# Minibinder design against phosphoribosylglycinamide formyltransferase 1

This site on phosphoribosylglycinamide formyltransferase 1 from Bacteroidota posed a mixed chemical problem. A glycine-rich loop offered few side chains to grip, while aromatic, aliphatic and charged groups lay close together around it and on the adjoining helix.

Target sequence: MAQNASKPHILVAILASGSGSNAAAIVDYFQGHNFVRVVGIWTNKPNAGVVQRDAGVPVHVFIPGEDDAKLLTAWQDMGVTAVALAGYLKAVPLAWIEAFSGRMLNVHPALLPKYGGAGMYGIHIHRAVIASGETISGLTVHEVSEHYDEGPIYFQCPVSVRPEDQPEDLQARILKAEHWAFPRVLEAVLLNKPLPNPSECPA

Starting minibinder, 84 residues: SSFKNLTPEEKEDLRERAEGIYNELKDIAKERGMELIPFEELPPNPKLTDEQFEELAKAIGEERVKIAIAVLNIILEELKEADQ

In silico complex, binder last:
């Protein structure tokens, strides 16, 4: 493996509000990576599952609104230039969006523009998908903009909805695809490489 | 079968989500000259009139309107069951 010791890593911060499984998948993917390093995970929920994980990077708790400017300053002082929203459920301050323009990405458990907008997250999306009779759902990785789910779409992976699915079955299948897709899309965007092929997405 | 009771934090999260979904529709309707009732005044299974649906659909498409109402009702039903 060729070494390029003079090139700095692209430093990534991760935000999460829940179990942190996407955050863990991102950290795991970039472990030992030559060009991208995850510096930490930040959560607004001191009791969330992500705090209990041995994620392999520091996990920090912050208070949305109160800590927004302080956190932005801390990230800039660390040299963070990219942010991944991995199940972060609070509004993103405009100052963060402006600071990380083009390098703030989110994963959403549906095929946007369907099921986007305020409040559109979690198991209730999958219940609605199943109730509607849809046979295909999926995930979307997109750039965060001022209107949360309305930024440019980088990647979508279709995921089958099976006749016997409970909402939890569909959610788990999509989550597996998210764990595969989000790190790879992050890498492609940050390193200006081709996006992954949707046909390689699992499920 | 029995339903698991939600914690106060979980109930508040679901309420905020339902309110967010509904207020997004309310704001769109207002921009189109139509006033929807406040979230706190909604009946247990809210529905749009045909006129309300049509005006919202002109703005954001029929499918997005249907999805928003479907998810709203799923959340409101869960909240109702948790309050019993």
């Amino acid at each position: 493996m060729a070494q390029n010791a003079s090139k700095p890593h692209i430093l990534v911060a991760i935000l999460a509000s829940g179990s942190g499984s996407n955050a863990a998948a991102i950290v795991d993917y970039f472990q030992g990576h030559n060009f991208v390093r995850v510096v930490g995970i930040w959560t607004n929920k001191p009791n969330a599952g992500v705090v209990q994980r041995d994620a392999g990077v520091p996990v920090h708790v912050f208070i949305p609104g109160e800590d927004d400017a302080k956190l932005l300053t801390a990230w800039q002082d660390m040299g963070v230039t990219a942010v991944a929203l991995a199940g972060y459920l609070k509004a993103v301050p405009l100052a963060w969006i402006e600071a990380f323009s083009g390098r703030m990405l989110n994963v959403h458990p549906a095929l946007l523009p369907k099921y986007g907008g305020a409040g559109m997250y979690g198991i209730h999306i999958h219940r609605a998908v199943i109730a509607s009779g849809e046979t295909i759902s999926g995930l979307t990785v997109h750039e965060v903009s001022e209107h949360y789910d309305e930024g440019p779409i980088y990647f979508q992976c279709p995921v089958s909805v099976r006749p016997e699915d409970q909402p939890e079955d569909l959610q788990a299948r999509i989550l597996k695809a998210e764990h595969w897709a989000f790190p790879r899309v992050l890498e492609a965007v940050l390193l200006n490489k081709p996006l992954p092929n949707p046909s390689e997405c699992p499920a | 079968s029995s339903f698991k009771n939600l914690t106060p934090e979980e109930k508040e999260d679901l309420r905020e989500r339902a309110e967010g979904i509904y207020n997004e529709l309310k704001d769109i309707a207002k921009e189109r000259g139509m006033e929807l009732i406040p979230f706190e005044e909604l009946p247990p299974n809210p529905k749009l009139t045909d006129e309300q649906f049509e005006e919202l659909a002109k703005a954001i498409g029929e499918e997005r309107v249907k999805i928003a109402i479907a998810v709203l009702n799923i959340i409101l039903e869960e909240l109702k069951e948790a309050d019993q």

The binder met the site with helices 1 and 3. All structures and shifts in binding described here were computed, not measured. Each variant was compared with the parent, the best design up to that point.

## 1. E24T

The change E24T, in binder helix 1, underperformed the parent in silico by a wide margin. E24 had only grazed target G117 and A118, yet the variant could not be placed reliably on the target. Threonine's β-branch may have strained the helix, but such faint contacts did not explain the loss.

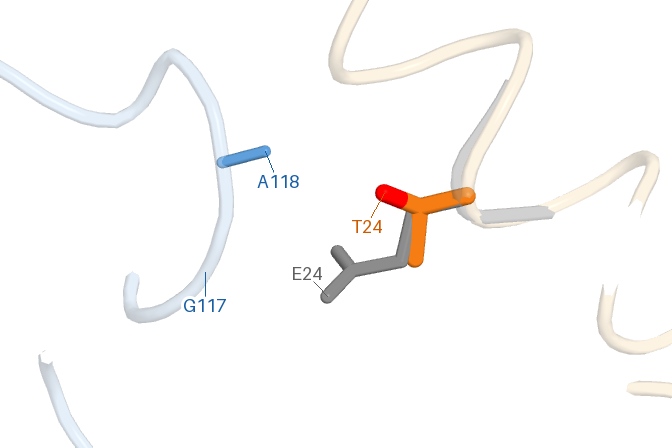
E24T overlaid on the parent's pose, with the old side chain gray, the new one orange, and target G117 and A118 blue. Here and below, any dashes link polar atoms that lie close in one sampled model; the text follows the consensus of the predictions, so the two can differ.

## 2. R17K

With R17K in helix 1, the variant underperformed in silico. R17 had rested against target G119, Y121 and H124, hydrogen-bonding to H124 and the Y121 backbone. Lysine kept the charge but gave no dependable binding pose, suggesting that charge alone could not replace arginine's hydrogen-bond geometry.

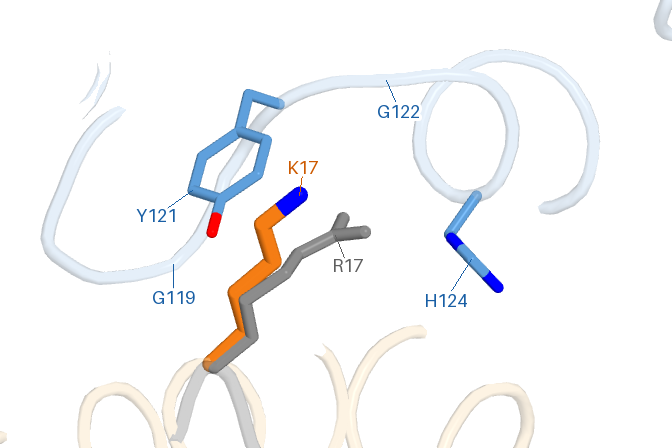
R17K overlaid on the parent's pose, beside target G119, Y121 and H124.

## 3. I21W

I21W, also in helix 1, heavily underperformed in silico. Isoleucine had fitted against target G119 and M120, whereas the tryptophan variant had no clear placement. The indole was probably too bulky for so close an approach to the loop.

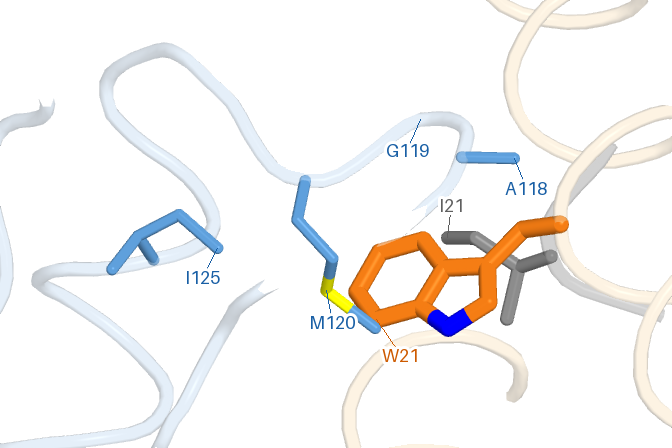
I21W superimposed on the parent's pose, near target A118, G119, M120 and I125.

## 4. L14Q

In silico, the helix 1 change L14Q underperformed the parent. L14 had made only glancing contact with target H124, and with glutamine the docking became uncertain. Leucine may have supported local hydrophobic packing that a polar amide could not.

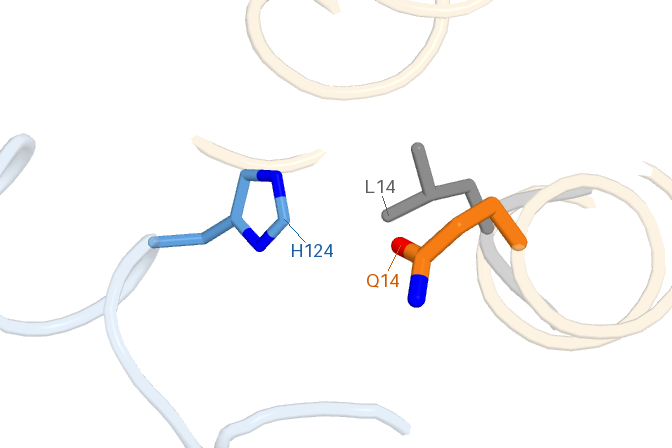
L14Q beside target H124.

## 5. I67A

I67A, in binder helix 3, outperformed the parent in silico and was carried forward. Isoleucine had contacted target K114 and Y115, while alanine touched only Y115. Binder V71 now also reached target Y115, binder E63 was no longer near the like-charged target E134, and binder I74 lost contact with target H124. The smaller side chain plausibly let the helix settle differently, with less charge repulsion.

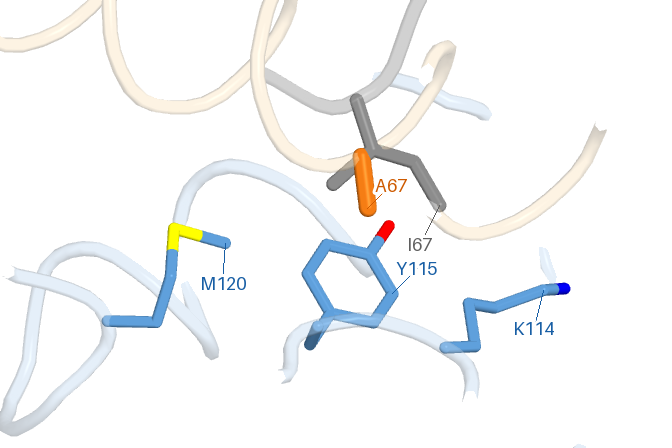
I67A with target K114, Y115 and M120.

## 6. R64L

Made on the I67A parent, R64L strongly underperformed in silico. R64, in helix 3, had lain against target P113 and formed a salt bridge with target E150. Leucine could not pair with that carboxylate, a likely reason why no trustworthy pose emerged.

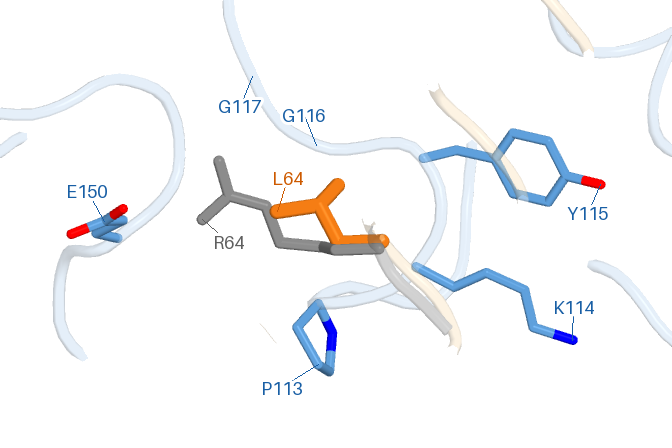
R64L overlaid on the parent's pose, with target P113 through G117 and E150.

## 7. I75S

The I75S variant underperformed substantially in silico. I75, in helix 3, had leaned on target H124, and with serine the binder's position was unresolved. A small hydroxyl side chain probably offered too little nonpolar surface to cover the imidazole ring.

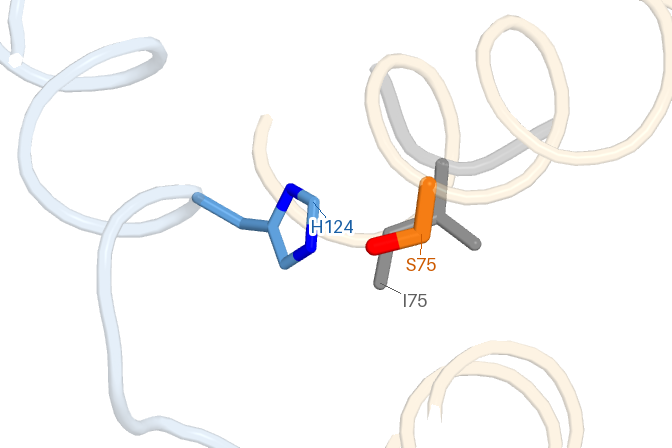
I75S next to target H124.

## 8. V71R

V71R, in helix 3, underperformed the parent by a large margin in silico. Valine had nestled among target Y115, M120 and H124, while arginine yielded no convincing complex. This largely nonpolar patch seemed a poor home for a long, charged side chain.

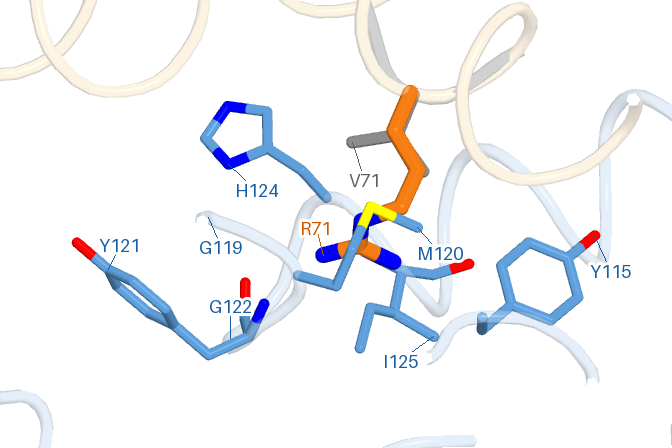
V71R superimposed on the parent's pose, with target residues including Y115, M120 and H124.

## 9. E24W

The helix 1 variant E24W outperformed in silico, so the parent now carried I67A+E24W. In the previous parent, E24 had contacted target G117 and hydrogen-bonded to the A118 backbone. W24 made no consistent target contact. Elsewhere, binder E78 gained packing against target H124, and binder E63 lost its salt bridge to target K114.

These contacts did not readily explain the gain. An indirect effect on the binder's own structure was possible, which could also account for threonine and tryptophan faring so differently.

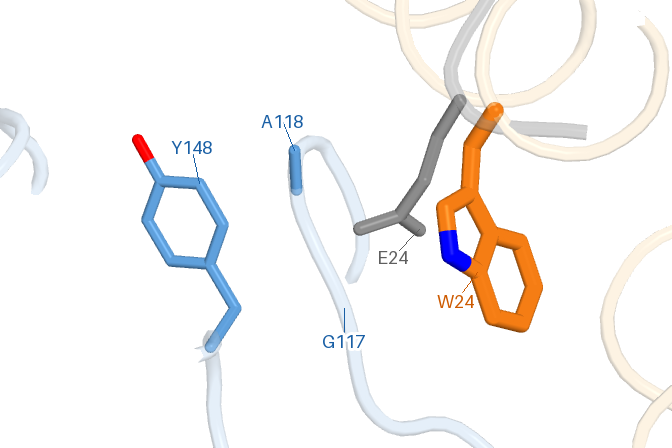
E24W with target G117, A118 and Y148.

## 10. R64Q

With R64Q in helix 3, the design greatly underperformed in silico. Glutamine preserved the contact with target P113 but lost the salt bridge to target E150. Together with the leucine result, this suggested that the position needed a positive charge and that polarity alone was insufficient.

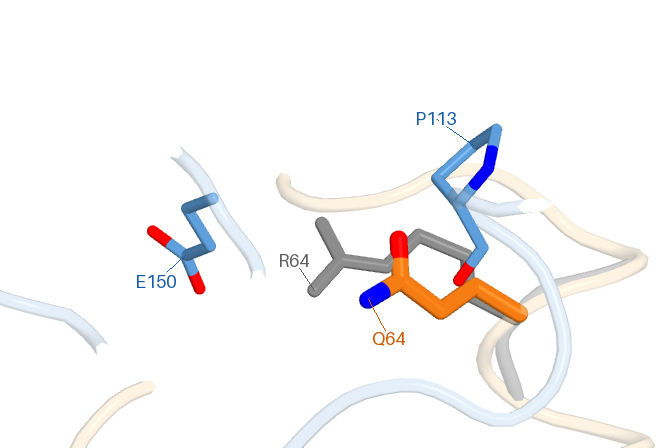
R64Q with target P113 and E150.

## 11. R17Q

R17Q, in helix 1, outperformed in silico, making I67A+E24W+R17Q the parent. Glutamine retained arginine's packing and backbone hydrogen bonds with target G119 and Y121, though it gave up target H124. Salt bridges appeared from binder D13 to target K45 and from binder E16 to target K90, and binder W24 came to rest on target G117.

A neutral amide is well suited to exposed peptide groups. Unlike lysine, it apparently preserved the loop hydrogen bonds, and its smaller size may have let neighboring residues approach the target.

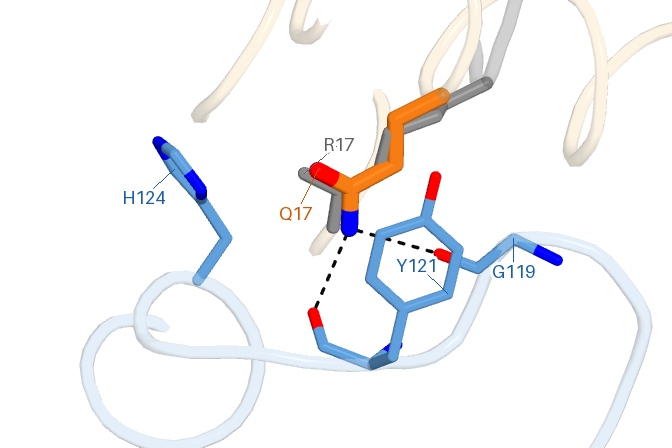
R17Q with target G119, Y121 and H124.

## 12. R64L

Repeated on the updated parent, R64L again underperformed severely in silico. This time a pose was resolved, in which leucine lay against target K114 and Y115 instead of P113 and E150. The salt bridge was gone, binder V71 lost target Y115, and binder E63 was back near target E134. The arginine therefore appeared to help position helix 3 as well as supply an ion pair.

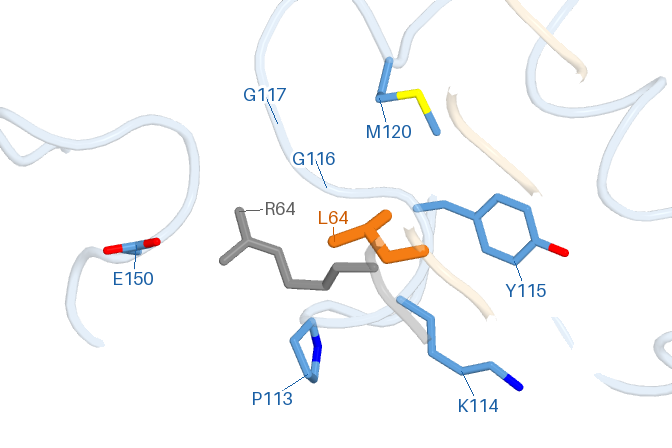
R64L with target residues including P113, K114, Y115 and E150.

## 13. V71W

In silico, V71W underperformed the parent by far. Valine's contacts from helix 3 to target Y115, M120 and H124 gave way to an ill-defined complex. Since both arginine and tryptophan fared poorly here, excess size was the simplest shared explanation.

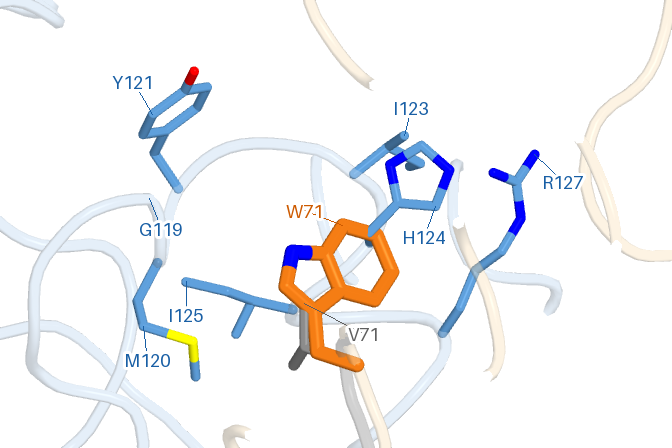
V71W overlaid on the parent's pose, with target residues including M120, Y121 and H124.

## 14. Q17N

The helix 1 change Q17N sharply underperformed in silico. Glutamine had both packed against and hydrogen-bonded to target G119 and Y121. Asparagine kept only the G119 backbone hydrogen bond and the Y121 packing. One methylene shorter, it probably could not reach both parts of the backbone at once.

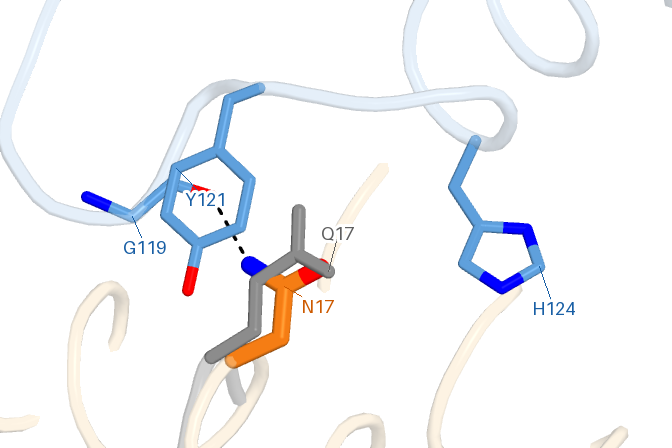
Q17N with target G119, Y121 and H124.

## 15. E78K

E78K, in helix 3, underperformed drastically in silico. Glutamate had formed a hydrogen bond with target H124 and a salt bridge with target R127, while the lysine variant lacked a reliable pose. Reversing the charge likely turned attraction to R127 into repulsion.

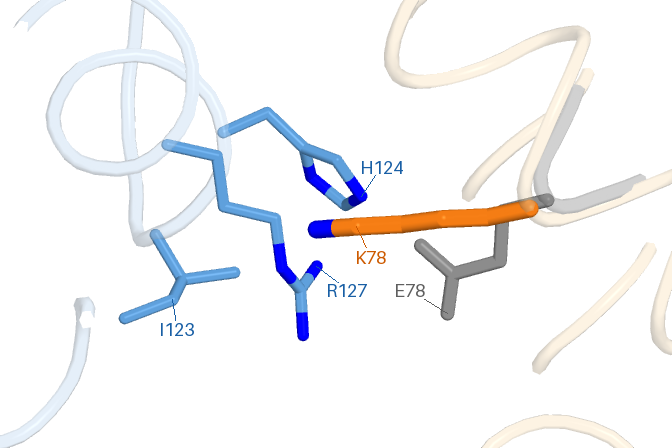
E78K superimposed on the parent's pose, with target I123, H124 and R127.

## The final design

The best design was I67A+E24W+R17Q. It far outperformed the starting binder in silico, and its interface was predicted with confidence.

Final sequence: SSFKNLTPEEKEDLREQAEGIYNWLKDIAKERGMELIPFEELPPNPKLTDEQFEELAKAIGEERVKAAIAVLNIILEELKEADQ

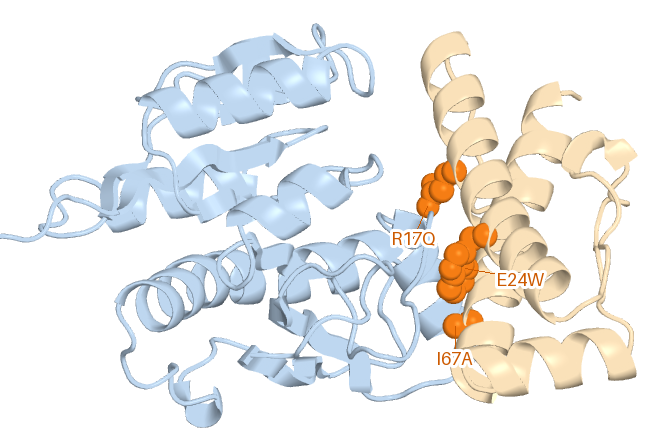
The final complex, with the target pale blue, the binder pale orange, and side chains that differ from the start as orange spheres.

## What this target wants from a binder

On binder helix 1, the predictions favored glutamine at 17 to hydrogen-bond with the backbone of target G119 and Y121. Arginine was serviceable there, while lysine and asparagine were disfavored. Aliphatic L14 against target H124 was preferred to glutamine, and I21 against target G119 and M120 to tryptophan. At 24, tryptophan was favored and threonine disfavored, although W24 settled against target G117 and A118 only in later models.

On helix 3, the predictions favored compact nonpolar side chains flanked by complementary charges. Binder A67, V71 and I75 together covered target Y115, M120 and H124, with binder R64 paired to target E150 at one end and binder E78 to target R127 at the other. Predicted binding fell steeply on neutralizing position 64, placing a bulky residue at 71, putting serine at 75 or reversing the charge at 78.